Much of this site is helical surface where charged and polar side chains lie among leucines and other nonpolar groups, so a binder has to cover greasy patches without leaving the neighboring polar groups buried and unpaired. The target is a response regulator transcription factor from Bacteroidota, possibly a single domain of it, and the binder is a nanobody. All structures and changes in binding described here were computed, not measured.

Target sequence: LQKILFSPEAKVKNIPRLTQREQEVLKLVSEGATTAVIAKQLFISPQTVETHRHNLMQKFRVSNSASLIKKAGEYGML

Starting nanobody: QVQLVESGGGLVQAGGSLRLSCAASGRTFLISAMGWFRQAQGKEREFVATIRLSDGATYYTNSVKGRFTISRDDATNTVYLQMNSLKPEDTAIYYCAATLFAGRGMLLSQEGYLYWGQGTQVTVSS

Co-folded model of the target and the binder:
């Protein structure tokens, strides 16, 4: 499997490091969930969800959810 | 949070079979794929097999193709690894893993998997 270290896996390895909560929030954002839905599904406050969304946007260097989803797709996550 | 519990490991003679099970619980709606990795003593953990839950697509490392089959039970959030024609080099701790993301690059690499079981030992004797 050493040849797996080529371009596609380099994209995956360049993904920003995400906490567990950030990965969960990103997954749900990618499915179109609103902040209120995410908060209920993860048993956290909407304010906490917004903090995670903000941190995701900073880590992916984007300013909105549409760009976040597009960027995650470019990394091969989606 | 998602929890994964493996079972079915053990000692088997070369040429024999084992079936591993992995039951997922908790926020299982988050899971996009489940799979198996293994780690032999002194080696890095390596990909074995995975199944994407949305469409049932399966992926295997070359050394197990034709011998191992991954499957799932849709009703119970459980995946299975049927391991036939076992060889001594299959000896390892087998870990169940689950990923939130279905992208091809995430499915074959341990870095794509967020949730991990405790592992179950498989020992294949000559």
């Amino acid at each position: 499997l050493q040849k797996i270290l080529f371009s596609p896996e380099a994209k995956v390895k360049n993904i920003p490091r995400l906490t567990q909560r950030e990965q969960e929030v990103l997954k749900l954002v990618s499915e179109g969930a609103t902040t209120a839905v995410i908060a209920k599904q993860l048993f956290i406050s909407p304010q906490t969800v917004e903090t995670h969304r903000h941190n995701l946007m900073q880590k992916f260097r984007v300013s909105n959810s549409a760009s976040l989803i597009k960027k995650a797709g470019e990394y091969g996550m989606l | 949070q998602v929890q994964l519990v493996e079972s079915g490991g053990g000692l088997v003679q070369a040429g024999g079979s084992l079936r591993l099970s992995c039951a997922a619980s908790g926020r299982t709606f988050l899971i996009s794929a489940m799979g198996w990795f293994r780690q032999a003593q002194g080696k890095e953990r390596e990909f074995v097999a995975t199944i994407r839950l949305s469409d049932g697509a399966t992926y295997y490392t070359n050394s197990v193709k034709g011998r191992f089959t991954i499957s799932r039970d849709d009703a119970t959030n459980t995946v299975y690894l049927q391991m036939n024609s076992l060889k001594p080099e299959d000896t390892a701790i087998y870990y169940c893993a689950a990923t939130l993301f279905a992208g091809r690059g995430m499915l074959l690499s341990q870095e794509g998997y967020l949730y991990w079981g405790q592992g179950t030992q498989v020992t294949v004797s000559s």

Numbering runs sequentially along each chain, without an antibody scheme. In the starting model, CDR1 lay against the target from E24 to L28 and from Q41 to F43, while CDR3 met the stretch from Q20 to K27, along with M77 and L78.

Trial 1 changed I to L at position 31, and predicted binding was essentially unchanged. Neither isomer held a steady contact with the target from this CDR1 position, and the replacement was not kept.

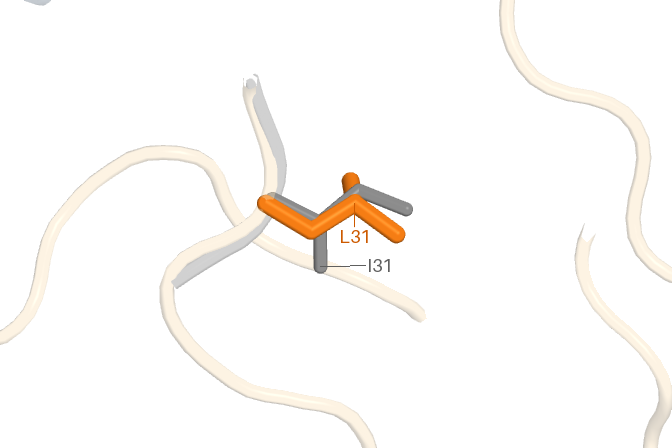
I to L at position 31, with the old side chain gray and the new one orange; target residues, blue in close-ups, are too distant to be drawn here. These views use one predicted model apiece and draw its polar contacts as dashes; only those that persist from model to model count as bonds in the text.

Trial 2, L to A at position 100, was predicted to weaken binding. This CDR3 leucine had rested against target Q23, E24 and K27, with a hydrogen bond from its backbone to K27. Alanine kept only the packing against K27. Binder L30 and F101 also lost contacts, suggesting that leucine helped seat both loops.

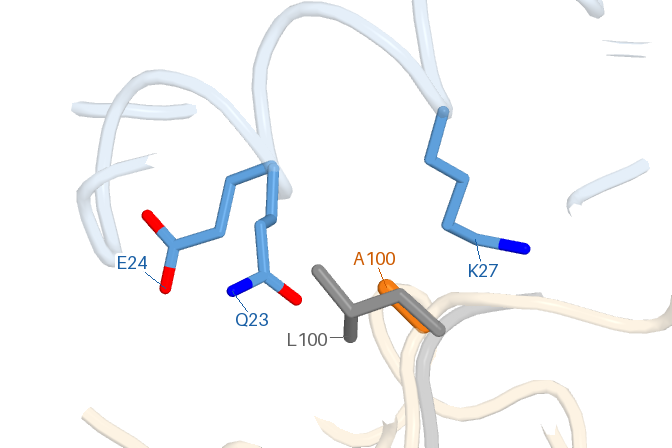
L to A at position 100, with target Q23, E24 and K27.

Trial 3 combined L to N at position 100 with R to H at position 104, and computed binding went down sharply. No reliable bound structure emerged. Binder R104 had only grazed target G76, so the polar replacement of the well-packed L100 was the likelier cause, though it was not tested alone.

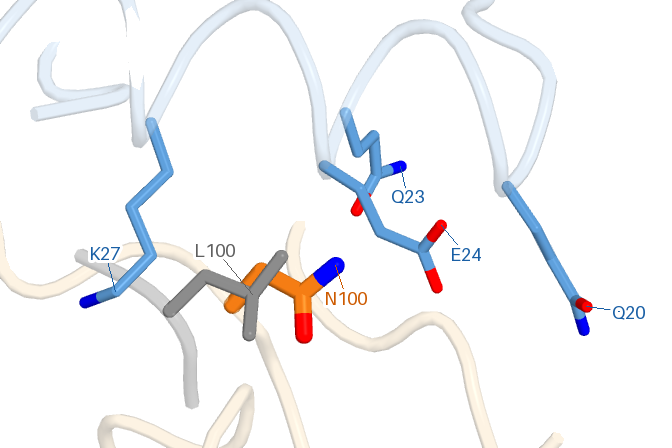
L to N at position 100, with target Q20, Q23, E24 and K27.

In trial 4, I to L at position 31 and G to N at position 105 left predicted binding about the same. Glycine had brushed target V12 and G76, whereas asparagine lay against G76 and hydrogen bonded to the Y75 backbone. Binder L31 again had no steady partner. The added contacts brought no evident benefit, and the starting sequence remained the best design so far.

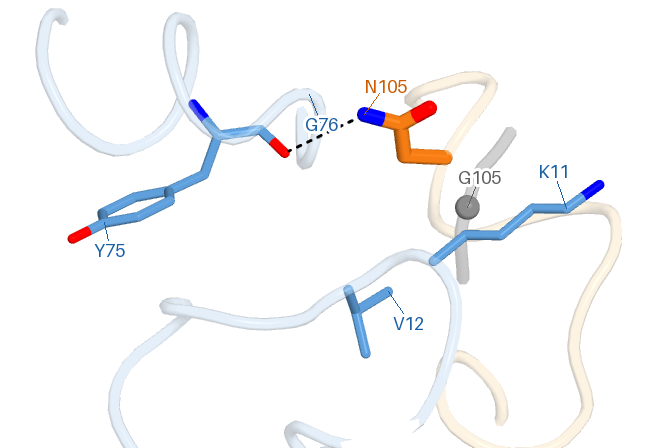
G to N at position 105, with target K11, V12, Y75 and G76.

Trial 5, S to E at position 32 with F to I at position 101, was expected to hurt badly. Serine had hydrogen bonded to target K27, and the phenyl ring had nestled among target Q23, L26, K27, M77 and L78. Glutamate beside a lysine looks attractive on paper, but the variant could not be placed with confidence, and either replacement could have been responsible.

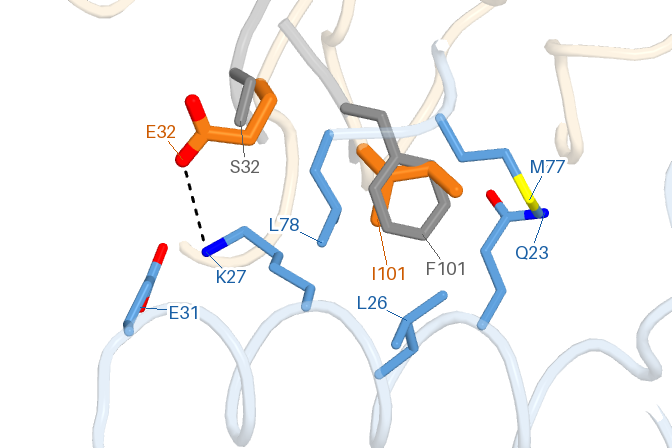
F to I at position 101 and S to E at position 32, with target Q23, L26, K27, E31, M77 and L78.

Trial 6 paired I to L at position 31 with E to L at position 111, and predicted binding improved. Glutamate had made no steady contact, but L111 settled against target K13, whose long hydrocarbon stem can suit a leucine. Binder M106 also gained target V12, and binder L108 gained target E9. Since L31 only skimmed target K27 and had been neutral alone, position 111 probably supplied the gain. Both replacements were carried forward.

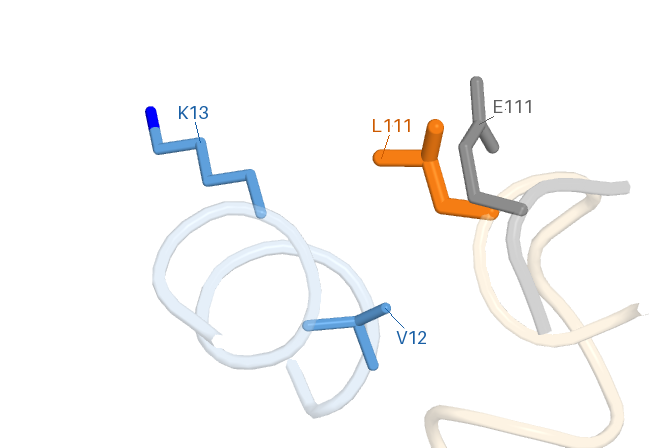
E to L at position 111, with target V12 and K13.

Trial 7 changed L to V at position 30 and L to G at position 108, greatly reducing predicted binding relative to the new best design so far. L30 had covered target E24, L28 and L42, and L108 had met target E9. Both replacements removed nonpolar bulk, a plausible cost, but there was no trustworthy complex to inspect.

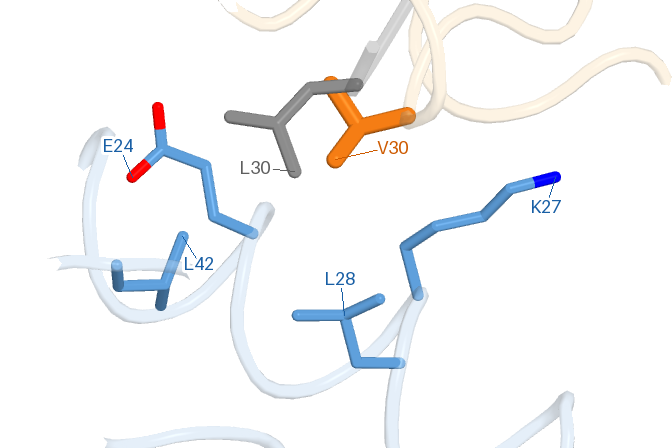
L to V at position 30, with target E24, K27, L28 and L42.

With L to R at position 100 and L to F at position 108, trial 8 sent computed binding far down. The leucines had touched target Q23 and E24, and target E9, respectively, and the new contacts were uncertain. Crowding by either larger residue, or repulsion between arginine and target K27, might have contributed.

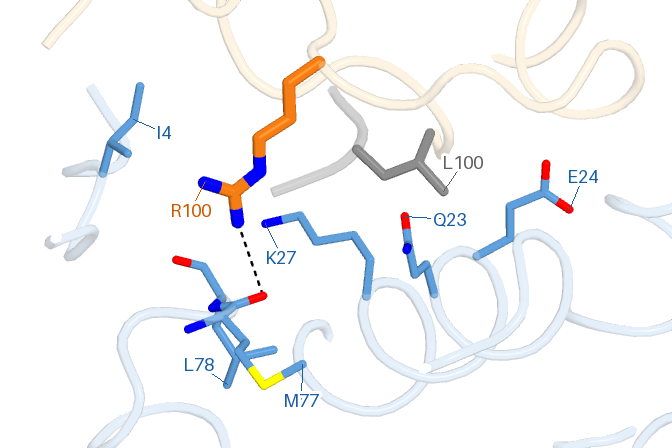
L to R at position 100, with target residues including Q23, E24 and K27.

Trial 9, F to L at position 101 with M to Q at position 106, was predicted to weaken binding greatly. Leucine kept most of the ring's partners but missed target L78. Methionine had spanned the nonpolar target residues V12, I15 and M77, and polar glutamine retained only M77. Backbone hydrogen bonds from binder L100 to target K27 and binder A102 to target M77 also disappeared, and a new one from binder G105 to target G76 apparently did not compensate.

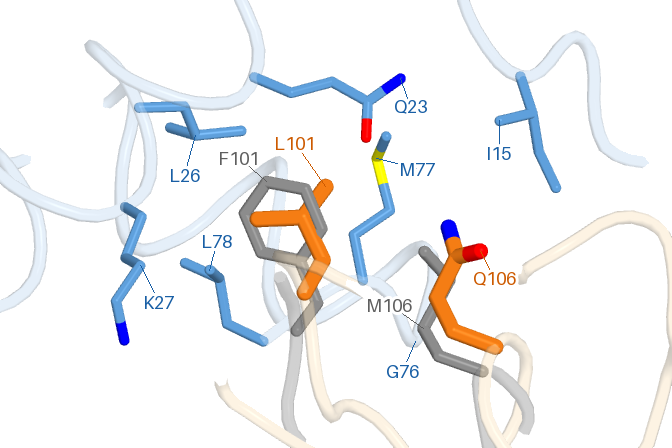
F to L at position 101 and M to Q at position 106, with target residues including I15, L26, M77 and L78.

Trial 10 changed G to R at position 103, and predicted binding fell steeply. Glycine had formed a backbone-to-backbone hydrogen bond with target M77. Arginine gave no dependable bound arrangement, perhaps because such a close approach left little room for a side chain.

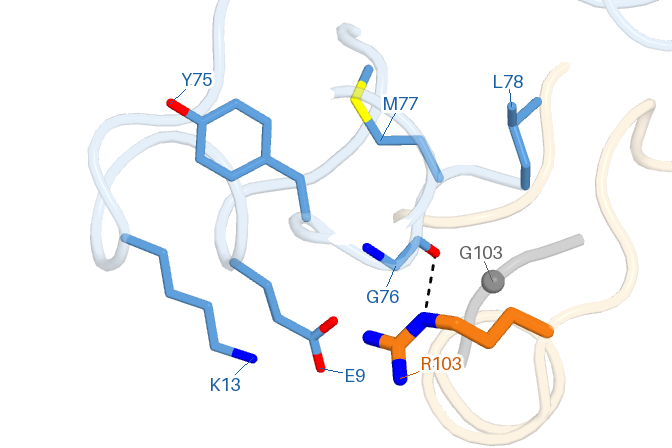
G to R at position 103, with target E9, K13 and Y75 through L78.

Trial 11, G to V at position 103, was also expected to hurt severely, again without a credible complex. Valine is uncharged and smaller than arginine, so charge could not explain both results. More likely, the approach to target M77 depended on glycine's small size or backbone freedom.

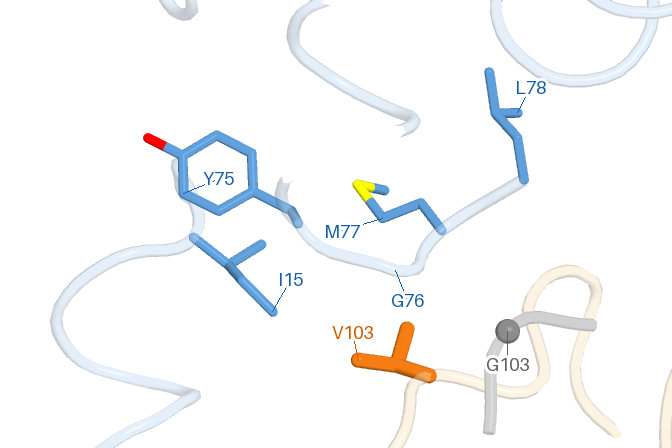
G to V at position 103, with target I15 and Y75 through L78.

In trial 12, F to L at position 101 came with G to K at position 112, and computed binding dropped a long way. The ring that had reached target L78 was gone, and a long, charged side chain replaced a glycine lightly touching target V12. The model was too uncertain to show which mattered more.

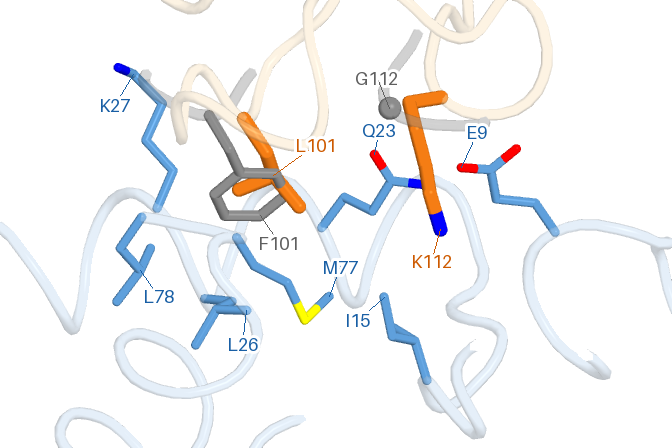
F to L at position 101 and G to K at position 112, with target residues including E9, I15, L26 and L78.

Trial 13 changed L to F at position 100 and L to I at position 111, and predicted binding was much reduced. L100 had fitted against target Q23 and E24, and L111 against target K13. Both positions stayed hydrophobic, which pointed to size or shape, although no reliable structure was available to confirm it.

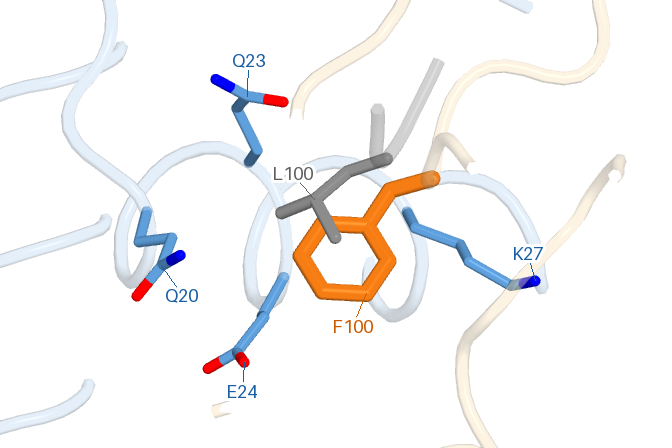
L to F at position 100, with target Q20, Q23, E24 and K27.

Trial 14 made the F to L replacement at position 101 alone, and computed binding went down. Leucine again fell short of target L78, while binder R27 lost its hold on target L42 and binder L100 its hydrogen bond to target K27. The loss was smaller than in trials 9 and 12, implying that binder Q106 and K112 had each added a cost.

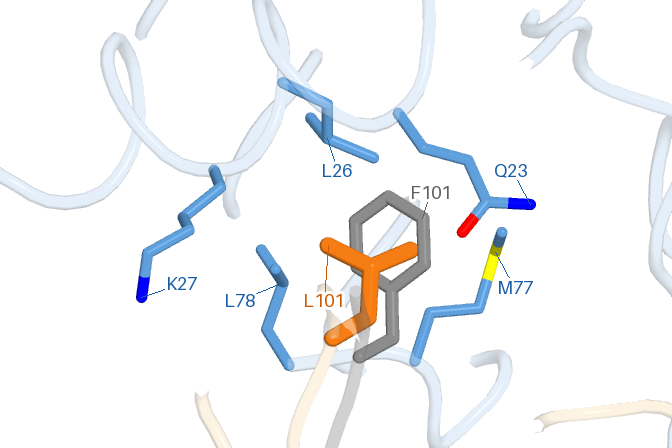
F to L at position 101, with target Q23, L26, K27, M77 and L78.

For trial 15, L to K at position 30 and G to N at position 105 were predicted to weaken binding severely. Of leucine's target partners E24, L28 and L42, lysine kept only L28, and binder R27 came away from target L42. Asparagine, like glycine, made only glancing contacts, including target P8 and V12. As N105 had been tolerated in trial 4, a charge on this largely nonpolar patch was the more probable problem.

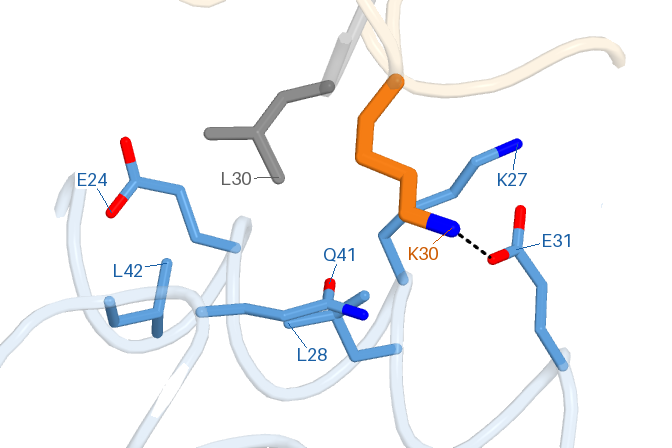
L to K at position 30, with target residues including E24, L28 and L42.

Trial 16, F to W at position 101, was predicted to strengthen binding. Tryptophan kept target Q23, L26, K27, M77 and L78 and added a hydrogen bond to Q23, while binder L111 picked up target V12. The indole seemed to offer the reach that leucine lacked, plus an NH donor that phenylalanine lacked. This became the best design so far.

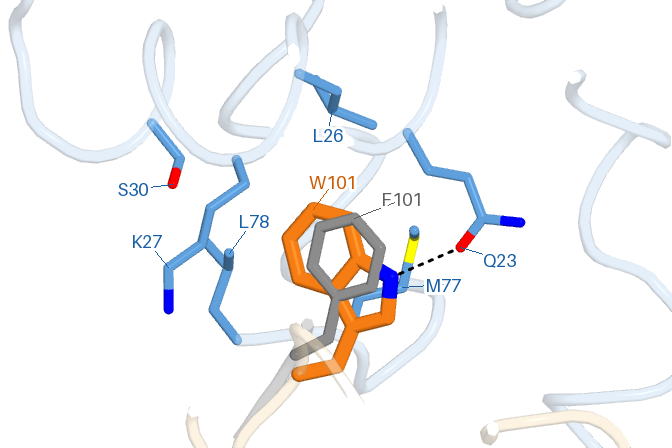
F to W at position 101, with target Q23, L26, K27, S30, M77 and L78.

Trial 17 combined R to F at position 27 with G to N at position 105, and computed binding went up. Arginine had touched target L42 and hydrogen bonded to its backbone; phenylalanine gave up that bond and lay against both L42 and F43. It also removed a positive charge that had been near target R21 in the starting model. N105 packed against target P8 and K11, where glycine had made only light contact. Binder L108 shifted from target E9 to P8, and binder S109 met both. N105 had not helped earlier, but its contacts differed here, so the credit could not be divided. Both replacements were kept.

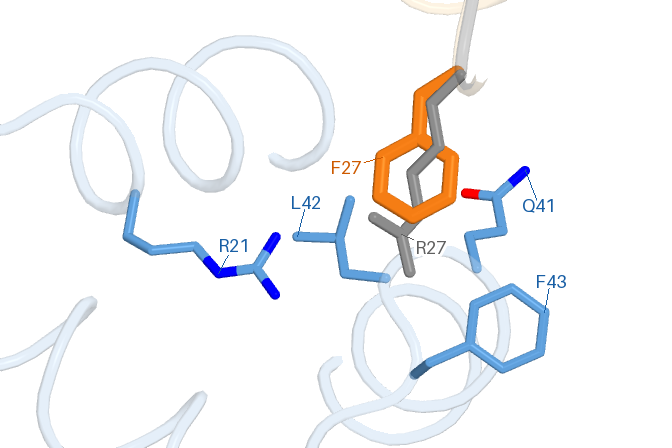
R to F at position 27, with target R21, Q41, L42 and F43.

The best design overall carried F27, L31, W101, N105 and L111, and its predicted binding was greatly improved over the start, with a confidently modelled interface.

Final nanobody: QVQLVESGGGLVQAGGSLRLSCAASGFTFLLSAMGWFRQAQGKEREFVATIRLSDGATYYTNSVKGRFTISRDDATNTVYLQMNSLKPEDTAIYYCAATLWAGRNMLLSQLGYLYWGQGTQVTVSS

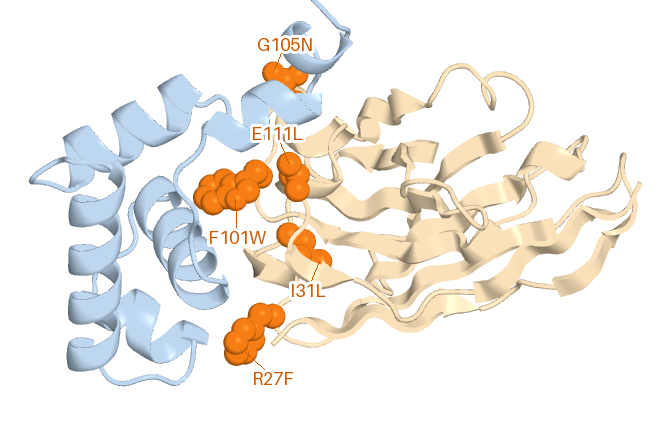
The final complex, with the target pale blue, the binder pale orange and side chains that differ from the start as orange spheres.

The predictions favored a large aromatic at binder position 101, preferably tryptophan, reaching from target Q23 to L78. Around it they favored leucine at 100 against the target helix, glycine at 103 for backbone pairing with target M77, and methionine at 106 over target V12, I15 and M77. Farther out, with less certainty because replacements came in pairs, they favored nonpolar residues: leucine at 111 on target V12 and K13, leucine at 30 near target L28, and phenylalanine at 27 on target L42 and F43. Binder Q1, S32 and Y115 supplied hydrogen bonds to target Q20, K27 and E24, respectively, while isoleucine versus leucine at 31 mattered little. The clearest things to avoid were shrinking 100 or 101 and putting a bulky side chain at 103, followed by polar or larger residues at 100, a polar one at 106, and lysine at 30 or 112.